# Mutating a minibinder against Tol-pal system-associated acyl-CoA thioesterase

The target is the Tol-pal system-associated acyl-CoA thioesterase from Pseudomonadota.

Target sequence: MPAHQFPVRVYYEDTDHGGVVYHANYLKFMERARTEFMRSRGVELDQCEAQFDVIFAVTTAHVHFIKPARFNELLTVHTSIKKCAGARIYFEQRISRQHADEPPCELIHADITVASISRHGAVRRIPQQLQQCLTT

Starting binder sequence: QSKKYVFSLELKSKNYTIRARIVFDPEENTLPIEFTLSRNGDGDDDDDDDAAGLFRAAWKAALLILSLF

Folding the sequences together gives this model.
């Protein structure tokens, strides 16, 4: 399956005085992209909580900051699932920037693991309905 | 010798403690983050406790720490 793509424009609010995106903001972009990945697979996170008592919480993240993004660049967050097993989803995310006349430049690579938990913190196996949506 | 920035934080609720370990390596430009959840020894069986909310708060706190870089 090709990776899901989520566009993000860099605004001044995302950057430091040198015009580069704060490290934390890449994680925010990736979080938005994971939510939209789930939506594109038919999974609305608020409905997961309401119907299955399932919340997805980040348990680990390994992020490599390859090159900085700067004000007014148009970025693409690429999201795919490496593995969905038991109570965990293993995401791979990359952020690139694209200019029309140039090949894409990779800025960020990340491996992000989320766990399926109840509101009260109990680890939950990912419901089969959701696994089918995420792995097809 | 590279210097790594290591941050630890702890958030508690009635029944749960979440700990985060954040390591930023500015020479390799890598950032491993790990969250662990444990049940408090003096907790009760009351279902008012929102462990999912505790994870969300810990994530936001980690982002605030990272804004220092």
């Amino acid at each position: 399956m090709p990776a899901h793509q989520f566009p993000v424009r860099v605004y001044y609010e995302d950057t430091d005085h040198g015009g580069v995106v704060y490290h934390a903001n890449y994680l925010k972009f990736m979080e938005r992209a994971r939510t939209e990945f789930m939506r594109s697979r038919g999974v609305e996170l608020d409905q997961c909580e309401a119907q299955f008592d399932v919340i997805f919480a980040v348990t680990t993240a390994h992020v490599h900051f390859i090159k900085p993004a700067r004000f007014n660049e148009l970025l693409t967050v690429h999201t795919s699932i490496k593995k969905c097993a038991g109570a965990r989803i293993y995401f791979e995310q990359r952020i690139s920037r694209q200019h029309a006349d140039e090949p894409p430049c990779e800025l960020i690579h990340a491996d992000i693991t989320v766990a399926s938990i109840s509101r009260h913190g109990a680890v939950r196996r990912i419901p089969q309905q959701l696994q089918q949506c995420l792995t097809t | 010798q590279s210097k790594k920035y290591v941050f630890s934080l702890e958030l508690k609720s009635k029944n749960y403690t979440i700990r985060a370990r954040i390591v930023f390596d500015p020479e390799e430009n890598t950032l491993p983050i790990e969250f662990t959840l444990s049940r408090n020894g003096d907790g009760d069986d009351d279902d008012d406790d929102d462990a999912a909310g505790l994870f969300r708060a810990a994530w936001k706190a980690a982002l605030l720490i990272l804004s220092l870089f």

All structures and binding outcomes here are computed predictions, and none has been checked by experiment.

## F to L at position 55 and L to Q at position 66

This variant is expected to be a much weaker binder than the starting design, the initial reference. In the binder's helix, F55 rests against target A57 and I117, and L66 against target A24. The variant cannot be placed reliably on the target, so its contacts are unknown, and either mutation could be responsible.

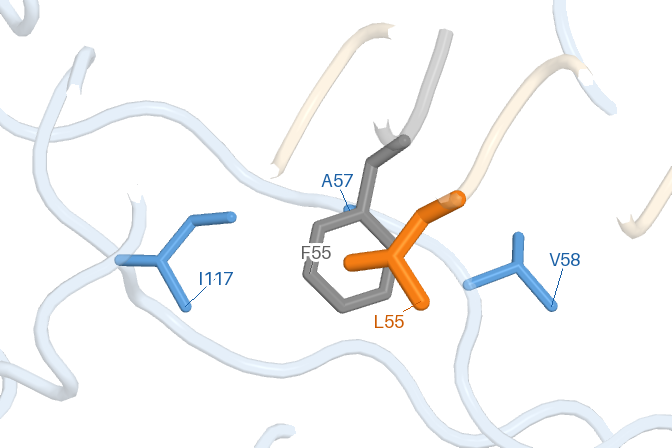
F to L at position 55, with the old side chain in gray, the new one in orange, and target A57, V58 and I117 in blue. Throughout, dashed lines are the polar contacts of just the one model drawn; the text follows the consensus of the predictions, so the two can differ.

## F to V at position 55

Valine is predicted to be beneficial, and this variant becomes the reference. V55 keeps the contact with target A57 but no longer reaches I117. Elsewhere, binder Y16 gains packing against target G121, and binder W59 against target E31. The smaller side chain may let the binder settle more favorably.

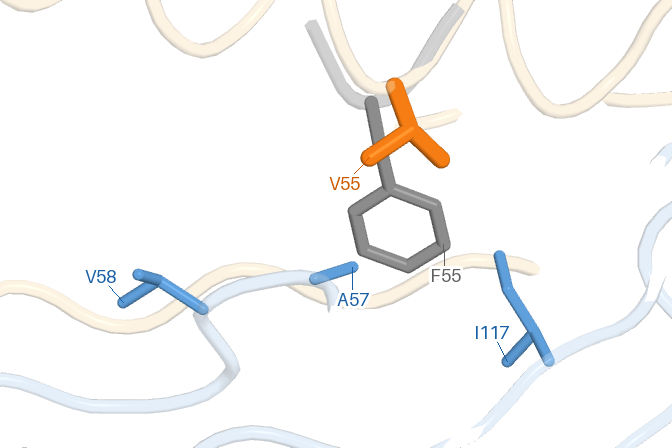
F to V at position 55, beside target A57, V58 and I117.

## R to S at position 56 and S to R at position 67

Together, these helix mutations are predicted to be deleterious. S56 gives up the salt bridge from R56 to target E49. R67 packs against target Y22 and A24, which serine only grazes, but brings a positive charge near target K28. The packing just gained by binder Y16 and W59 also disappears. Both charge changes plausibly contribute.

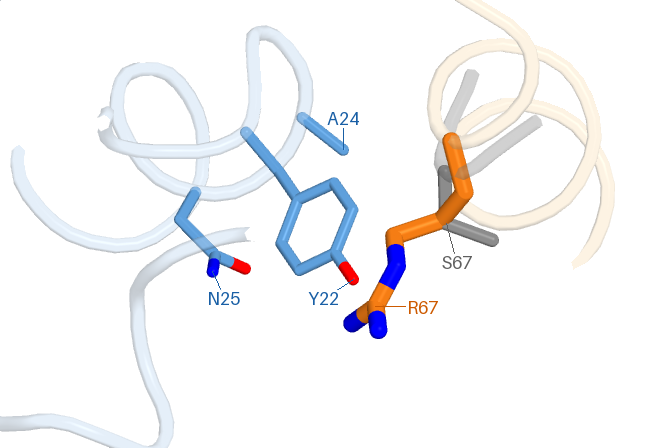
S to R at position 67, near target Y22, A24 and N25.

## F to H at position 24 and F to Q at position 35

A much weaker binder is expected from this pair. F24, on the binder's second strand, contacts target H23 and F65. F35, on the third, lies against target V58 and T59 and shares a backbone hydrogen bond with T59. The variant has no dependable bound model, perhaps because more polar side chains replace this hydrophobic packing poorly.

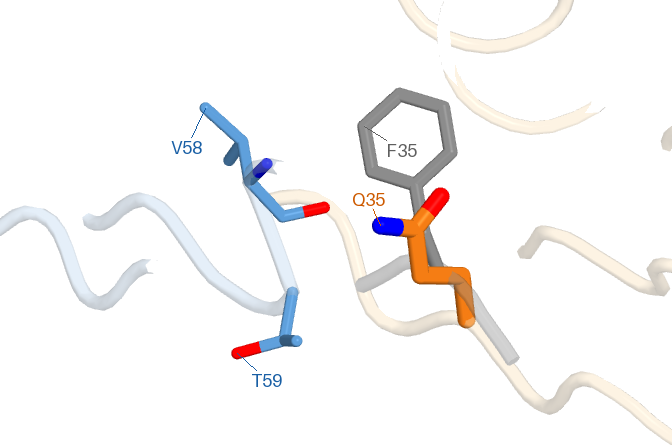
F to Q at position 35, with the variant overlaid on the reference pose beside target V58 and T59.

## D to L at position 48 and W to G at position 59

The prediction for this variant is strongly deleterious. In a binder loop, L48 picks up a contact with target H120 that aspartate lacks. In the helix, however, G59 loses the tryptophan's packing against target L27, E31 and V58, along with its hydrogen bond to E31. That loss is the likelier cause, and glycine may also destabilize the helix.

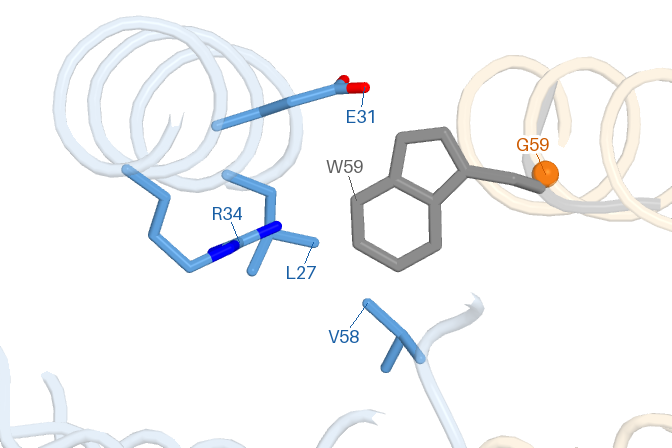
W to G at position 59, facing target L27, E31, R34 and V58.

## L to I at position 37 and R to Y at position 56

Predicted binding is far weaker with these mutations. In the reference, L37 on the third strand touches target G121, and R56 pairs with target E49. No trustworthy placement emerges for the variant, so contacts cannot show what goes amiss.

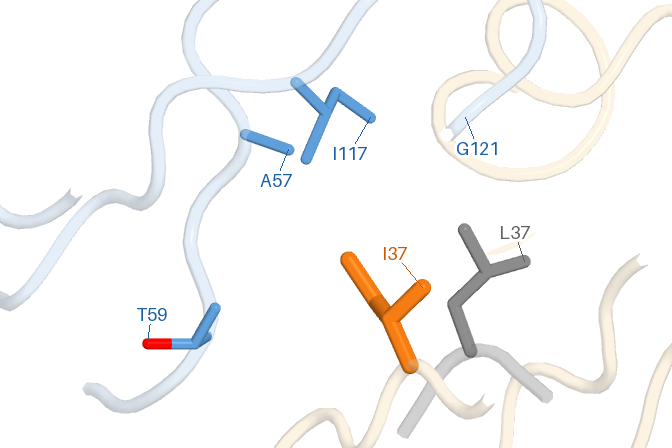
L to I at position 37, with target A57, T59, I117 and G121.

## L to F at position 63

This single mutation is predicted to be strongly deleterious. Both side chains reach from the binder's helix to target L27 and K28, so the contacts do not explain the result. One possibility is that the rigid aromatic ring fits poorly between the two helices.

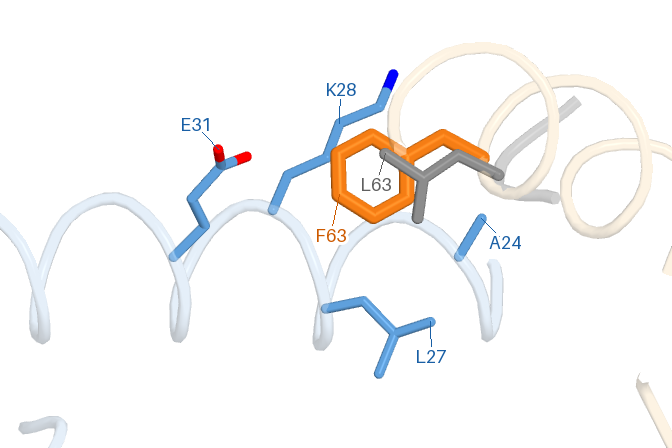
L to F at position 63, opposite target A24, L27, K28 and E31.

## A to M at position 52 and R to V at position 56

This variant is expected to bind much more weakly. In the helix, M52 retains alanine's contact with target I55 and its backbone hydrogen bond to target R119, but packs against E49 in place of R119. V56 loses the salt bridge to target E49, and binder Y16 and W59 lose their added packing. Crowding at position 52 may compound the missing charge pair.

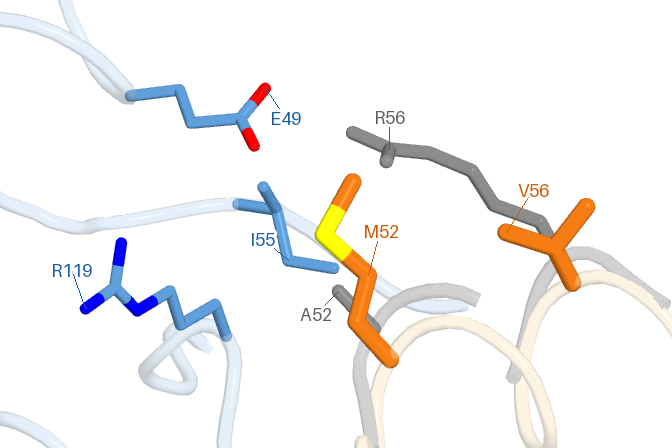
A to M at position 52 and R to V at position 56, with target E49, I55 and R119.

## E to H at position 28 and R to Y at position 56

The combination is predicted to be deleterious. Binder loop position 28 only brushes target H64 with either residue. Y56 trades the salt bridge with target E49 for packing against target I55, apparently a poor exchange. The drop is smaller than when Y56 accompanies I37, which suggests that I37 carries a cost of its own.

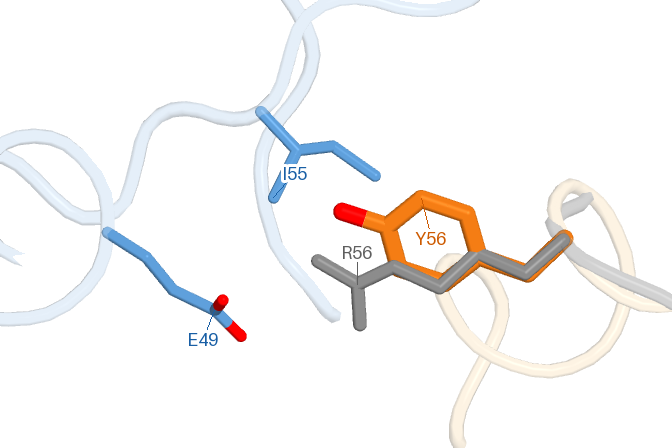
R to Y at position 56, beside target E49 and I55.

## A to E at position 52 and F to Y at position 69

A weaker binder is expected here. E52 preserves alanine's contacts with target I55 and R119 but puts a negative charge near target E49, where repulsion is plausible. At the binder's C-terminus, Y69 loses a faint contact with target H23. Binder Y16 also stops packing against target G121.

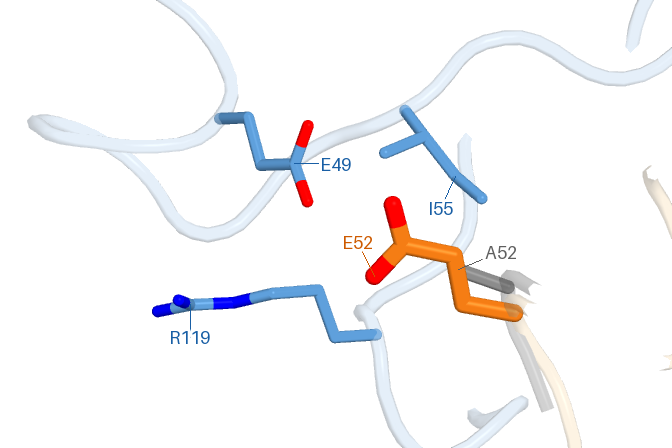
A to E at position 52, among target E49, I55 and R119.

## L to V at position 66 and F to L at position 69

These mutations are predicted to be beneficial, and both join V55 in the reference. Where L66 contacts target A24, V66 nestles against H23, A24 and L27, although binder W59 loses its contact with target L27. Position 69 remains marginal to target H23. The broader packing of V66 may explain the gain, but neither mutation is tested alone.

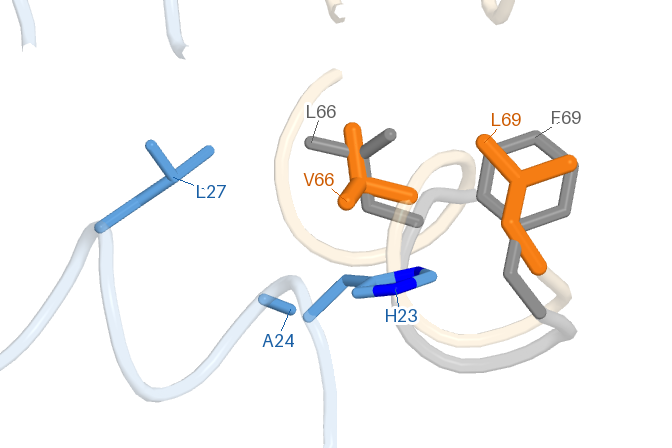
L to V at position 66 and F to L at position 69, with target H23, A24 and L27.

## A to E at position 52 and W to N at position 59

Against the updated reference, this variant is expected to be a far weaker binder. E52 again sits near the like charge of target E49, and here stops packing against target R119. N59 keeps none of the tryptophan's contacts with target E31 and V58. A backbone hydrogen bond appears between binder E28 and target H64, while one between binder D47 and target H120 disappears. The drop exceeds that of the earlier E52 variant, pointing to the loss of W59.

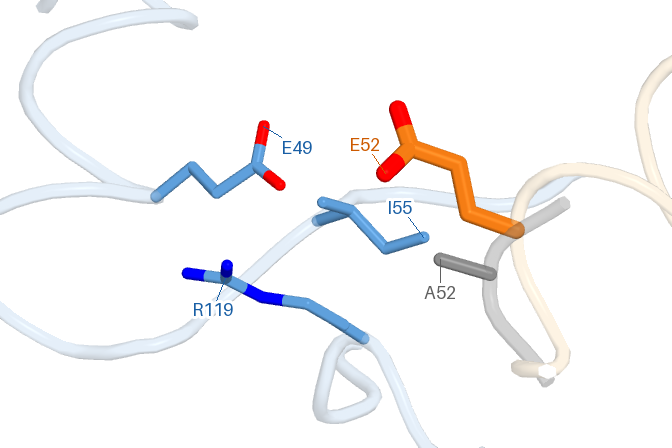
A to E at position 52, shown with target E49, I55 and R119.

## T to S at position 30 and W to Y at position 59

The predicted effect is deleterious. On the third strand, S30 maintains threonine's contact with target H64. Y59 still meets target V58 but neither packs against nor hydrogen bonds to target E31. The penalty is milder than in the G59 and N59 variants, so an aromatic ring may preserve part of tryptophan's role.

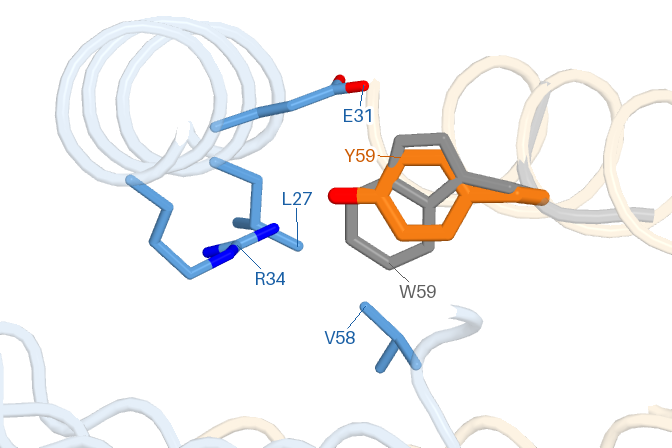
W to Y at position 59, facing target L27, E31, R34 and V58.

## L to K at position 31

Lysine is predicted to be highly deleterious. L31, on the third strand, pairs its backbone with target V63 and rests its side chain on target F65. The variant yields no reliable complex, possibly because burying a charge in this hydrophobic patch disrupts the strand pairing.

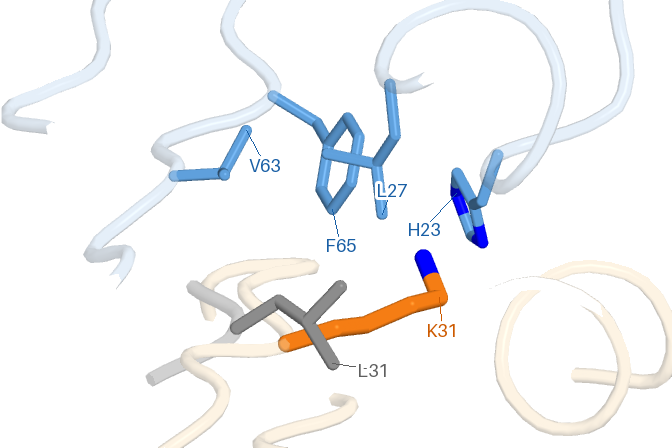
L to K at position 31, with the variant overlaid on the reference pose near target H23, L27, V63 and F65.

## Y to H at position 16 and P to D at position 32

This variant is expected to be a stronger binder, and both mutations enter the reference. On the second strand, H16 replaces tyrosine's packing against target G121 with a hydrogen bond to the backbone of target H120. On the third, D32 keeps proline's contact with target H62 and adds a hydrogen bond to it. Binder N29 gains a hydrogen bond to the backbone of target F65, while binder D47 loses its bond to target H120. The new polar contacts may help, as may removing proline from a strand, but the two mutations' contributions cannot be separated.

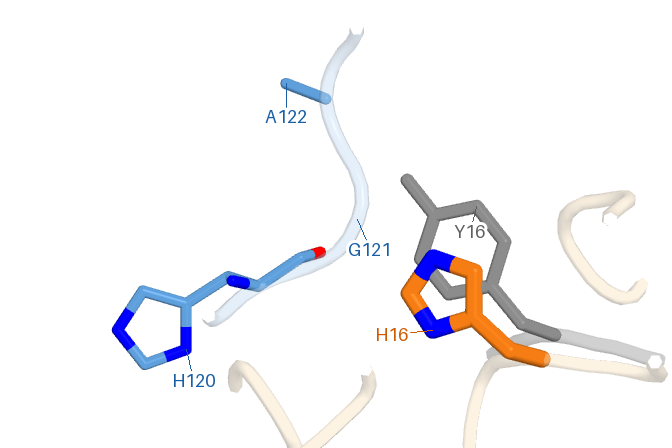
Y to H at position 16, beside target H120, G121 and A122.

## E to K at position 28 and S to H at position 67

The pair is predicted to be neutral and is not carried forward. K28, like glutamate, only skims target H64. H67 makes fuller contact with target Y22 than serine does, and binder L37 regains contact with target G121, without evident benefit.

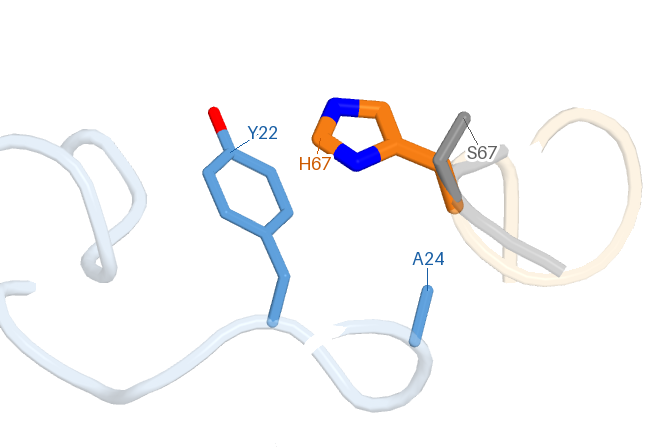
S to H at position 67, near target Y22 and A24.

## E to R at position 28

Predicted binding is essentially unchanged, and the reference stands. Arginine, like glutamate, hardly reaches target H64, which may be why reversing the charge in this loop matters so little.

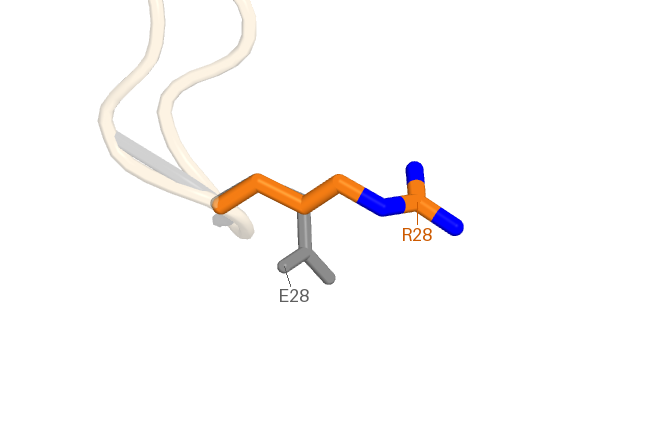
E to R at position 28, with no target residue close enough to be drawn.

## What the target wants from a binder

The best design carries H16, D32, V55, V66 and L69. Its interface is modelled with confidence, and it is expected to be a much stronger binder than the starting design.

Final binder sequence: QSKKYVFSLELKSKNHTIRARIVFDPEENTLDIEFTLSRNGDGDDDDDDDAAGLVRAAWKAALLIVSLL

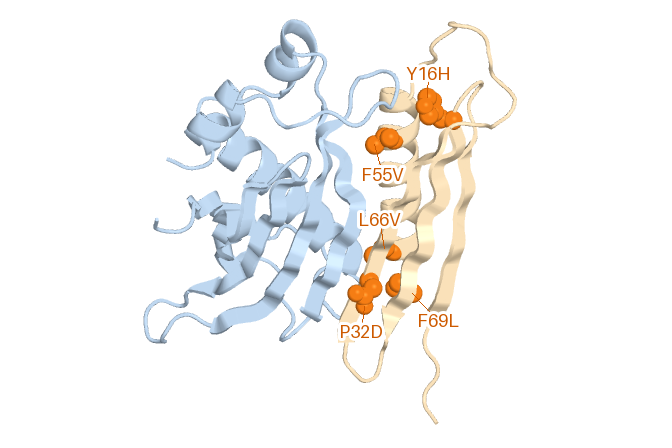
The final complex, with the target in pale blue, the binder in pale orange, and side chains that differ from the start as orange spheres.

The predictions favor a binder strand whose positions 29, 31, 33 and 35 pair backbone to backbone with target F65, V63, A61 and T59, supported by hydrophobic side chains at binder positions 24, 31 and 35. Binder H16 and D32, favored as a pair, supply hydrogen bonds to target H120 and H62.

Along the binder's helix, the predictions favor a small alanine at 52, valine at 55, arginine at 56 opposite target E49, tryptophan at 59 against target E31 and V58, and leucine at 63. Valine at 66 is favored together with leucine at 69. The preferences at 52, 56 and 59 are inferred from paired mutations only.

The changes to avoid are a charge at binder position 31, an acidic residue near target E49, polar replacements for the strand phenylalanines, an aromatic ring at 63, and the loss of R56 or W59. Binder position 28 tolerates either charge and offers little predicted gain.